Researcher: The target is a carbohydrate kinase PfkB domain-containing protein: MLNKNEQEVLALIQKDPFISQKEIAQALHIPRSTVASVISSLIAKHQLQGRAYVINAPTPTYVIGGMNIDRKFNLEGKLIPKTSNPVTSTTSIGGVGRNIAENLGRLDQAVTLLSVAGYDNAYDIIKEYTAPYVNLSQVTQLLHETTSSYSAVLDHHGEMLLALADMDICRHMTKEWINQHHSQLVQAESLVVDLNINLEAMQAIIDMARHHDINLVIVPVSAPKMTHLPDQLDGVNWIIVNRDESEAYFGYESSTHIKPTTLVQNWLKTGVKHVVLTCGKDALYLGSHDTAEITKFTPPTASHIKDVTGAGDAFTAGLIYGILQNCSTDQSIHYALANAYLTIQSTDTVRNDLSSTLLDNTTTTLFGGD

The starting minibinder is: SEQDETLARILRKSWNRWKELAREMGEPITLEGFERYVFERVFIAFFFPPEQFDRVLARFIAELRQ

A model of the two together, with the target as the first chain:
């Protein structure tokens, strides 16, 4: 016979099998330790086989962000307005969120991507190349919407004559859309969010992370997108930004030479626990809320650079990989630098032979000796 | 050299990105602004040998002035 607490806990689990013990305790106004005891009792009474803990299933990392099709159109001759222009074209797969998710999946991490897409060939292509590494079951496909795309028209010298960005579908990544995934997101090992997410949705994510102690990592897309980030960032564990994005966020003019340490201090005053600031060719700076010191890192020089596309996303994924391995913050930066180092020596946006073994060995080679 | 041509291609991509960002932010597109962008804000500059970077960048800037 089930007591009142057992009946109420079981009912919540039946309604939402992914509900956390923390959420159960909050909903029923009982201690978390009592919830744990009740769940053990339900298992002993054969009302539960387990609470998603029956097997060694990995705790997923959730990535919320963009995915897009990138097209380059190389003109065969001079651009002639108002008529067809013969081109050769290439298609590639992009999106900051998607690229980070694929990196993590190739690094043997359980990763789920939350994003939006149309019912179109662009998403079919993205899915074909992404699904082997990333759980896409939580991508919302929207009728009458077009999957994000960026198309560039280039001349013979590689000069961009124009670009066409169709990112309107991202408007559907709303606060309400985030709330539909609430029970899953609060169970995440880490939550990685790019700034294709608008301000209201970003605020909801930050509030959720603060309330549930989620490891929230924010990855900006560009300086103009910094308007999607609210003024108070209590609840954000990590932000990874460059100087350009930092100056845009804080309202500095580009002609002002703000010291990197000042930018780091300004970020920490927003409430973030950790900031990684990239400042051009010389250095990378790490600041943390719990320490007065700002750590400077010099990246390794690479001798066989092929393509730098995706290096920032690889850096972010390497950092998250280090965090998930329970490494120190310094060692997590080493993983970040090593993954960027690997990626720039490949022509792929996400290195196609990337593995945790490759990254571990490269990190040891570049930074090891301890 | 082959590595010089690779860096020149990367600088072309950075130039295109700089122009796009400058327009979005309402800032003038200048070679001085591009140099600041590359030296102070482009993450991947970390990975190039400094002498090669300086040589190829100078050549790239001269080409843009034409």
């Amino acid at each position: 016979m089930l007591n009142k607490n057992e009946q109420e806990v079981l009912a919540l689990i039946q309604k939402d099998p992914f509900i956390s013990q923390k959420e159960i305790a909050q909903a029923l106004h009982i201690p978390r330790s009592t919830v744990a005891s009740v769940i053990s009792s339900l298992i002993a009474k054969h009302q539960l086989q387990g609470r998603a803990y029956v097997i060694n299933a990995p705790t997923p990392t959730y990535v919320i962000g963009g995915m897009n099709i990138d097209r380059k159109f190389n003109l065969e001759g001079k651009l002639i307005p108002k008529t067809s222009n013969p081109v050769t074209s290439t298609t590639s797969i992009g999106g900051v969120g998607r690229n980070i998710a694929e990196n993590l999946g190739r690094l043997d991490q359980a990763v789920t991507l939350l994003s939006v897409a149309g019912y179109d060939n662009a998403y079919d292509i993205i899915k074909e190349y992404t699904a082997p590494y990333v759980n896409l079951s939580q991508v919302t496909q929207l009728l009458h919407e077009t999957t994000s795309s960026y198309s560039a028209v280039l001349d013979h010298h590689g000069e961009m004559l124009l670009a066409l960005a169709d990112m309107d579908i991202c408007r559907h990544m709303t606060k309400e859309w985030i709330n539909q995934h609430h029970s899953q997101l609060v169970q995440a090992e880490s939550l990685v969010v790019d700034l294709n997410i608008n301000l209201e949705a970003m605020q909801a994510i930050i509030d959720m992370a603060r309330h549930h102690d989620i490891n929230l990592v924010i990855v900006p897309v560009s300086a103009p997108k910094m308007t999607h980030l609210p003024d108070q960032l209590d609840g954000v564990n990590w932000i990874i930004v460059n100087r350009d994005e930092s100056e845009a966020y804080f309202g500095y003019e580009s002609s002002t030479h703000i010291k990197p340490t000042t930018l780091v201090q300004n970020w920490l005053k927003t409430g973030v626990k950790h900031v990684v600031l990239t400042c051009g060719k010389d250095a990378l700076y790490l600041g943390s809320h719990d320490t007065a010191e700002i750590t400077k890192f010099t990246p390794p020089t690479a001798s066989h650079i092929k393509d730098v596309t995706g290096a920032g996303d690889a850096f972010t994924a390497g950092l998250i990989y280090g965090i998930l391995q329970n490494c120190s913050t310094d060692q997590s930066i080493h993983y970040a630098l090593a993954n960027a180092y690997l990626t720039i020596q490949s022509t792929d946006t996400v290195r196609n032979d990337l593995s945790s073994t490759l990254l571990d060995n490269t990190t040891t080679t570049l930074f090891g000796g301890d | 050299s082959e590595q010089d041509e690779t860096l020149a291609r990367i600088l072309r991509k950075s130039w295109n990105r700089w122009k796009e960002l400058a327009r979005e932010m309402g800032e003038p597109i200048t070679l001085e602004g591009f140099e600041r962008y590359v030296f102070e804000r482009v993450f991947i500059a970390f990975f190039f040998p400094p002498e090669q970077f300086d040589r190829v960048l100078a050549r790239f800037i001269a080409e843009l002035r034409q």

Where do they meet?

Modeller: Binder helix 1 runs past the target's His157–Met160 and Ile305–Val308 loops. Helix 2 faces target Arg243 and Asp244, and helix 3 lies against a largely nonpolar target surface including Pro299, Phe315 and Ile344. Residues numbered above 66 always belong to the target. All structures and binding effects here are computed, not measured.

Researcher: How does Phe43→Leu rate as a first step?

Modeller: Most likely neutral for predicted binding. Leucine keeps target Phe315 and trades Thr278 and Ala340 for Ala311, so a smaller hydrophobe seems adequate. The start remains the working design.

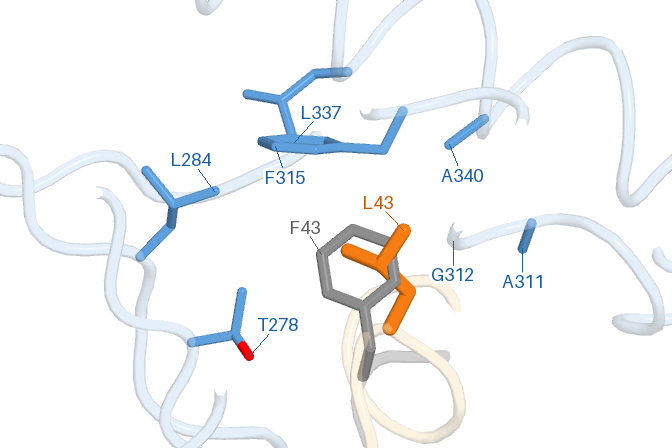
Phe43→Leu near target Thr278, Ala311, Phe315 and Ala340, with the old side chain gray, the new orange and target residues blue. Only one of the repeated predictions is pictured each time, with dashes for its possible hydrogen bonds; the text follows the consensus of the predictions, so the two can differ.

Researcher: Would Glu40→Ile/Pro49→His disrupt binding?

Modeller: Yes, severely, in the prediction. Glu40 in helix 2 rests against target Arg243, and loop residue Pro49 against Thr301. The variant cannot be placed reliably, so contacts cannot say which edit is responsible.

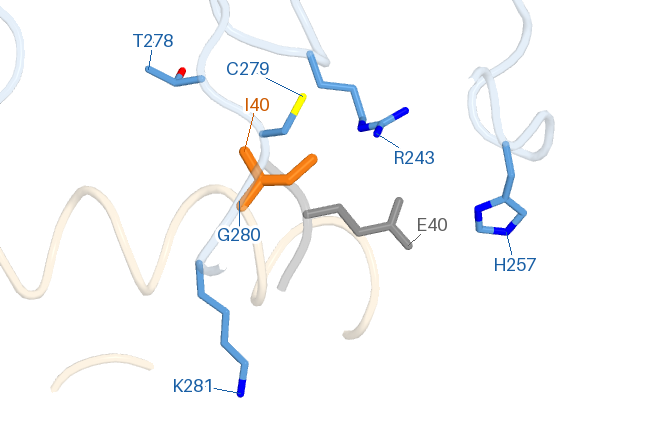
Glu40→Ile, overlaid on the earlier pose, near target Arg243 and Gly280.

Researcher: Does Lys19→Tyr make the binder less effective?

Modeller: Yes, it is predicted to be far less effective, with no dependable placement. Lys19 in helix 1 forms a salt bridge with target Glu159, which uncharged tyrosine cannot replace. That may explain the loss.

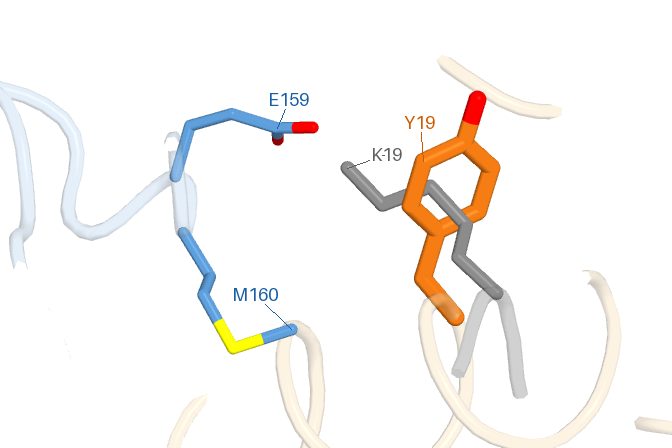
Lys19→Tyr, overlaid on the earlier pose, near target Glu159 and Met160.

Researcher: Which ranks higher, Asn16→Leu or the working design?

Modeller: The working design has stronger predicted binding. Asn16 hydrogen-bonds to the target backbone at Gly158 and Met160, whereas leucine merely leans on Glu159. Binder Arg12 and Trp15 also lose their polar links to Glu159, suggesting that the amide aligns helix 1 with this loop.

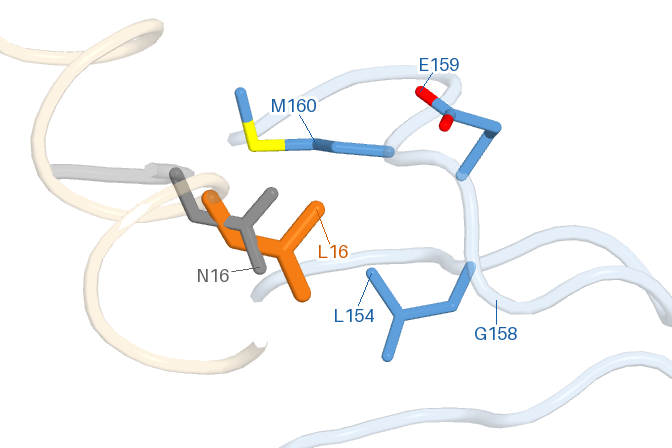
Asn16→Leu beside target Gly158, Glu159 and Met160.

Researcher: Does Arg12→Leu outperform the working design?

Modeller: No, predicted performance is on par. Leucine gives up a salt bridge to target Glu159 and a hydrogen bond to the His157 backbone, but lies against Gly158 and Glu159. New packing by binder Trp15 and Asn16 may compensate.

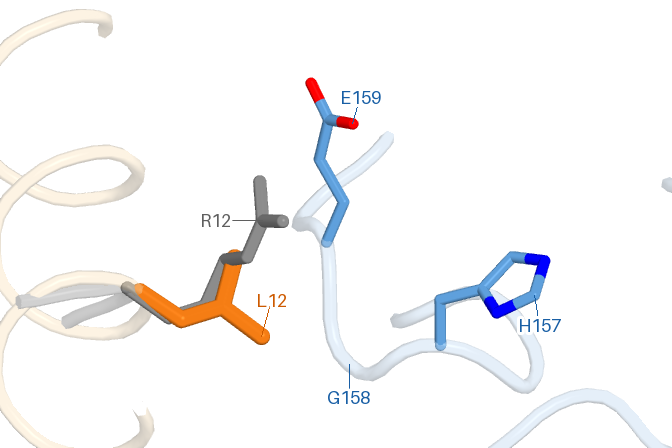
Arg12→Leu beside target His157, Gly158 and Glu159.

Researcher: Could Gln3→Met/Phe47→Gln boost binding?

Modeller: No, predicted binding falls sharply, leaving no trustworthy pose. Gln3 normally hydrogen-bonds to the backbone of target Ile305, while Phe47 nestles among Pro299, Pro300, Ala340, Tyr341 and Ile344. A polar amide probably suits that pocket poorly, though either edit could contribute.

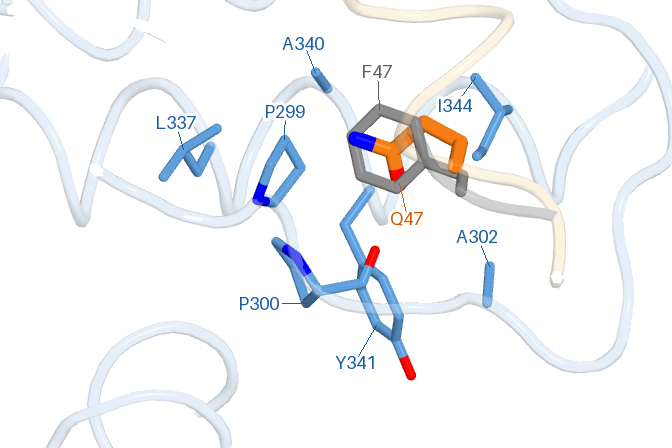
Phe47→Gln among target Pro299, Pro300, Tyr341 and Ile344.

Researcher: How would you rate Phe47→Met/Phe48→His?

Modeller: Very harmful, by the prediction. The pair removes the ring from that pocket and makes its neighbour, which covers target Ile305, more polar. Lost hydrophobic packing is plausible, but the variant's placement is too uncertain to tell.

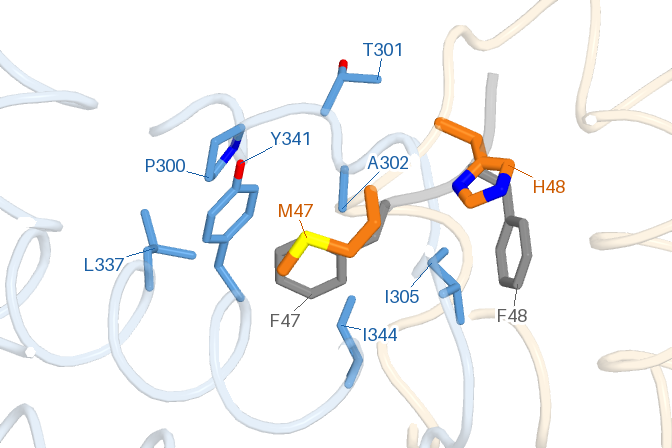
Phe47→Met/Phe48→His near target Pro300, Ile305, Tyr341 and Ile344.

Researcher: Would Arg12→Ala/Ala45→Met disturb binding?

Modeller: No, modelled binding looks undisturbed. Arg12's links to the target's Glu159 loop and Ala45's contact with Lys281 disappear, and neither replacement touches the target consistently. Those contacts appear dispensable.

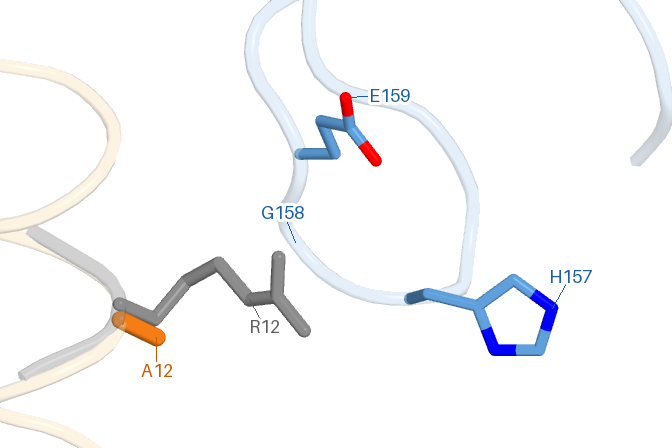
Arg12→Ala beside target His157, Gly158 and Glu159.

Researcher: Is the binder less effective with Phe46→Glu/Phe47→Leu?

Modeller: Yes, it is expected to bind more weakly. Glu46 gains a hydrogen bond to the backbone of target Lys281 but loses Ala283 and Leu284, while Leu47 retains only Ile344. Both thin the nonpolar packing, a likely shared cause. The start is still the working design.

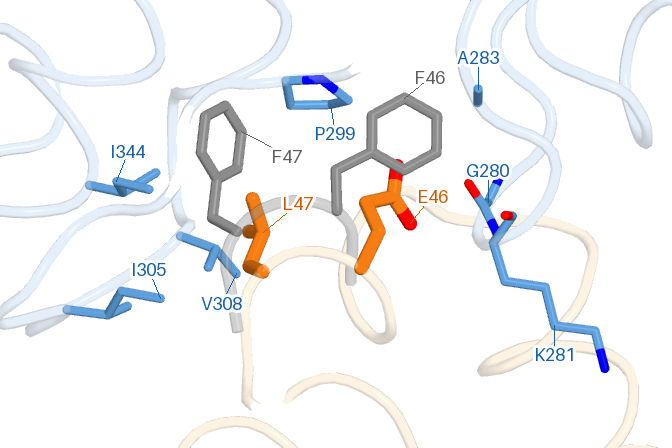
Phe46→Glu/Phe47→Leu near target Lys281, Pro299 and Ile344.

Researcher: Rank Phe39→Asn/Phe43→Trp against it.

Modeller: The variant is predicted to be far stronger and becomes the working design. Asn39 keeps the backbone pairing with target Lys281 and swaps packing for another hydrogen bond to it. Trp43 retains Phe315 and Ala340 and reaches Ala311 and Gly312, while binder Val42 takes over Thr278. The larger ring may fill the cavity better, but this step cannot divide the credit.

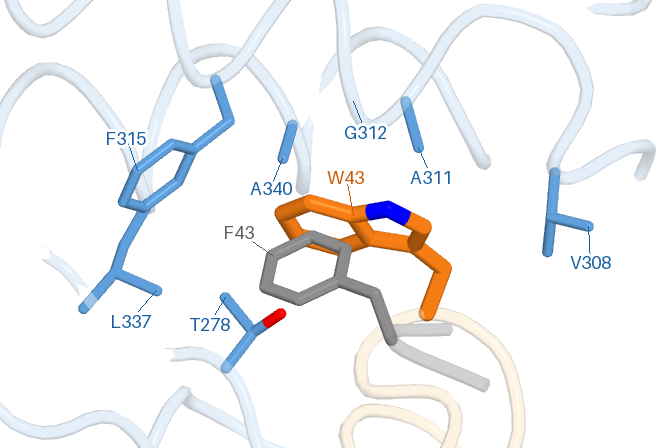
Phe43→Trp among target Ala311, Gly312, Phe315 and Ala340.

Researcher: Is it fair to say Phe46→Met/Phe53→Leu outperforms that design?

Modeller: No, they are computed to be on par, so neither edit is kept. Met46 holds target Pro299 and exchanges Ala283 for Thr278 and Gly280. In helix 4, Leu53 touches Lys281 as phenylalanine does. Other hydrophobes seem acceptable at both positions.

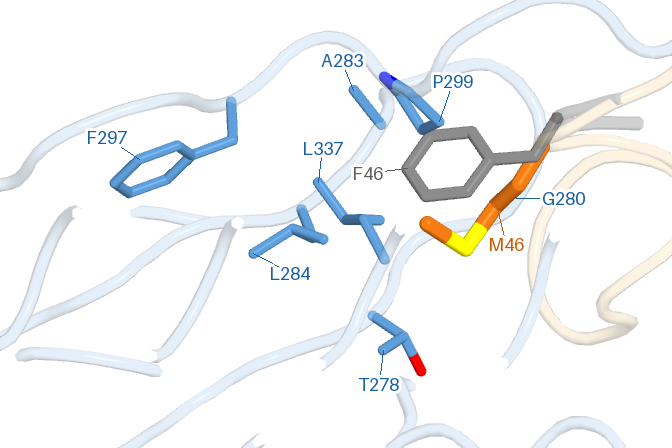
Phe46→Met near target Thr278, Gly280, Ala283 and Pro299.

Researcher: Could Ile10→Asn/Phe53→Leu strengthen binding?

Modeller: Yes, predicted binding improves, and both edits carry forward. Ile10 only rests on target Val308, whereas asparagine hydrogen-bonds to the backbone of Lys306 and Val308. Leu53 still meets Lys281, and binder Gln3 lets go of His304 and Ile305. Satisfying the loop's backbone is a plausible benefit, although Asn10 is never tested alone.

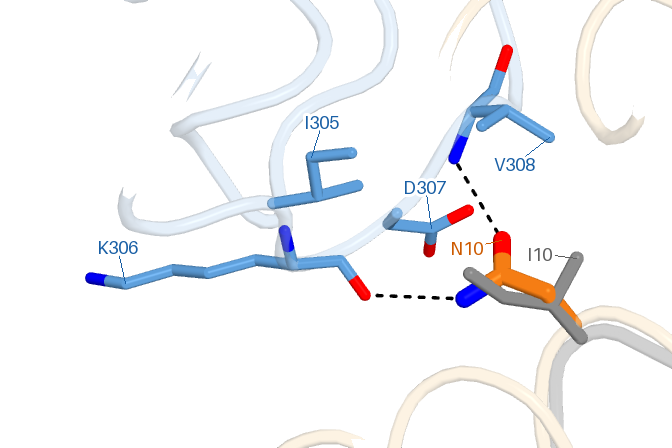
Ile10→Asn beside target Lys306, Asp307 and Val308.

Researcher: What is the verdict on Met25→Glu/Phe47→Met?

Modeller: Most likely harmful to predicted binding. Glu25 keeps target Ala223 and Pro224 but brings charge to that nonpolar patch. Met47 loses Ala340, and binder Trp43 slips off Ala311 and Gly312. Either edit could be responsible.

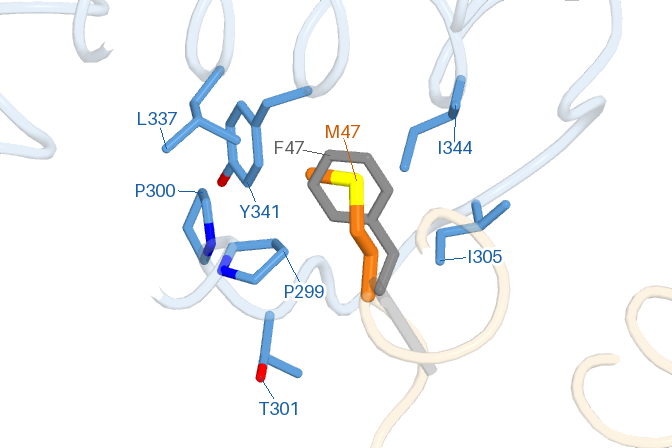
Phe47→Met among target Pro299, Pro300, Tyr341 and Ile344.

Researcher: Would Arg17→Pro/Phe46→Pro disrupt binding?

Modeller: Yes, modelled binding suffers greatly. Arg17 only grazes target Val221 and Ser222, and Pro17 makes no lasting contact. Pro46 keeps Gly280 and Pro299 but loses Ala283, Leu284, Thr298 and Leu337. Both positions are helical, so proline, lacking a backbone amide hydrogen, may also distort the fold.

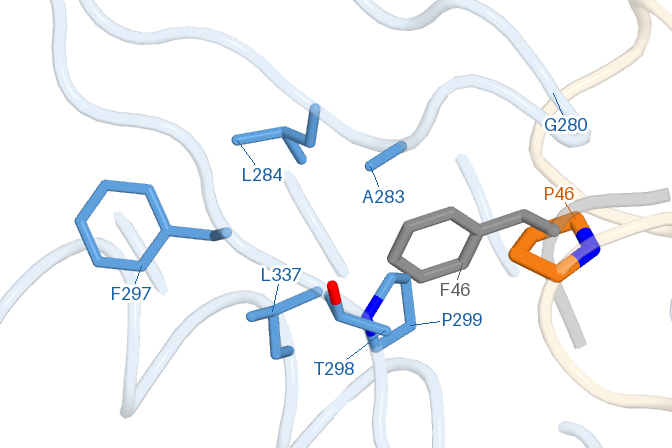
Phe46→Pro near target Gly280, Leu284, Pro299 and Leu337.

Researcher: Does Glu40→Arg/Phe48→Trp reduce the binder's effectiveness?

Modeller: No, it is predicted to be equally effective, and the working design stays. Arg40 replaces a hydrogen bond to target His257 with salt bridges to Asp244 and Glu247, but sits near positive Arg243, while binder Arg41 loses Glu247. Trp48 keeps Ile305 and adds Val308. Gains and costs may cancel.

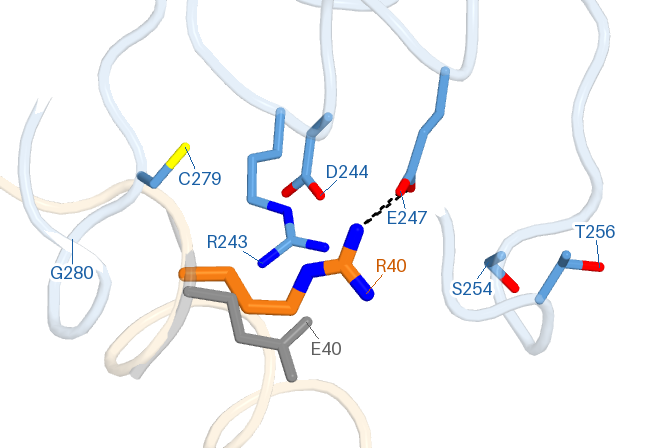
Glu40→Arg near target Arg243, Asp244 and Glu247.

Researcher: How does Arg41→Ser rank against the working design?

Modeller: The variant appears stronger in the prediction and is kept. Arginine's salt bridges to target Asp244 and Glu247 give way to backbone-mediated hydrogen bonds with Asn242 and Asp244. Binder Tyr37 now touches Asp244, and Glu40 pairs backbones with Gly280. A small polar residue may let helix 2 settle closer.

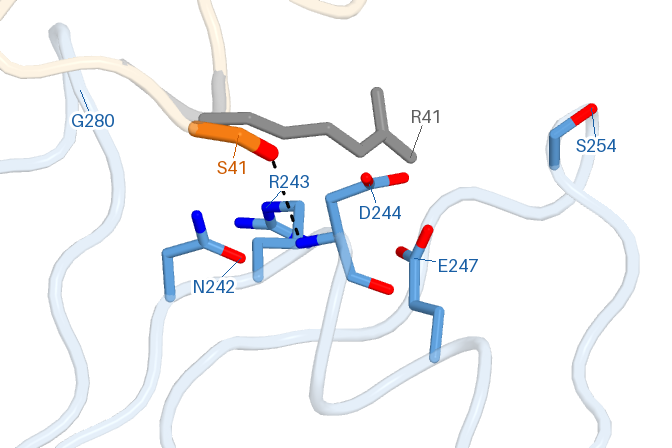
Arg41→Ser near target Asn242, Asp244 and Glu247.

Researcher: Does Glu20→Arg/Arg36→Ala outperform this working design?

Modeller: No, expected binding is level, so the pair is dropped. Arg20 still touches target Tyr150 but loses the hydrogen bond to it and the Met160 contact. Ala36 gives up Ser254. These interactions seem to matter little.

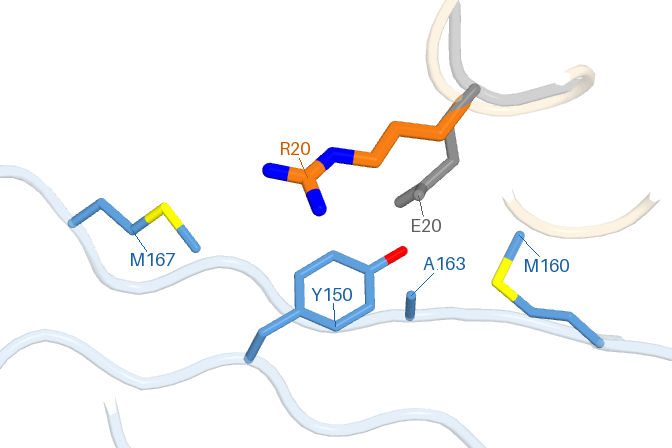
Glu20→Arg near target Tyr150 and Met160.

Researcher: Which design is best overall?

Modeller: The one carrying Ile10→Asn/Phe39→Asn/Arg41→Ser/Phe43→Trp/Phe53→Leu, predicted to bind far better than the start: SEQDETLARNLRKSWNRWKELAREMGEPITLEGFERYVNESVWIAFFFPPEQLDRVLARFIAELRQ

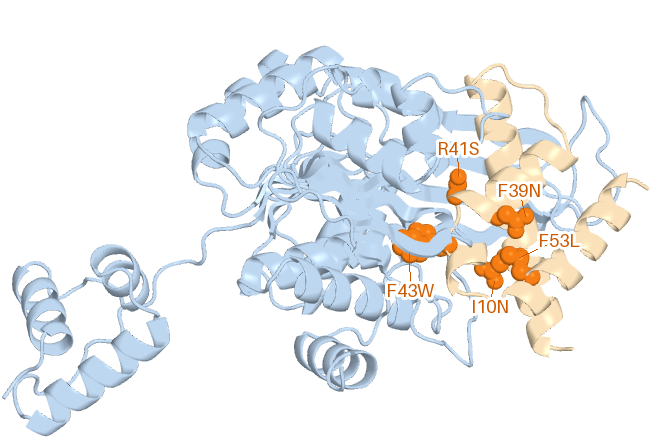
The final complex, with the target pale blue, the binder pale orange and side chains differing from the start as orange spheres.

Researcher: What does this target want from a binder?

Modeller: The predictions favor a hydrophobic centre on helix 3: Trp43 against target Phe315, a sizeable nonpolar residue at 46, and Phe47 between target Pro299 and Ile344. Around it they favor short polar residues bonding to the target backbone, namely Asn10, Asn16 and Ser41, with Asn39 at target Lys281 and Lys19 opposite Glu159. Binder positions 12, 20, 36 and 45 look tolerant, and extra salt bridges do not guarantee improvement.

They disfavor leucine at 16, tyrosine at 19 and prolines within helices. Every variant replacing Phe47 also fares worse, though always alongside another edit.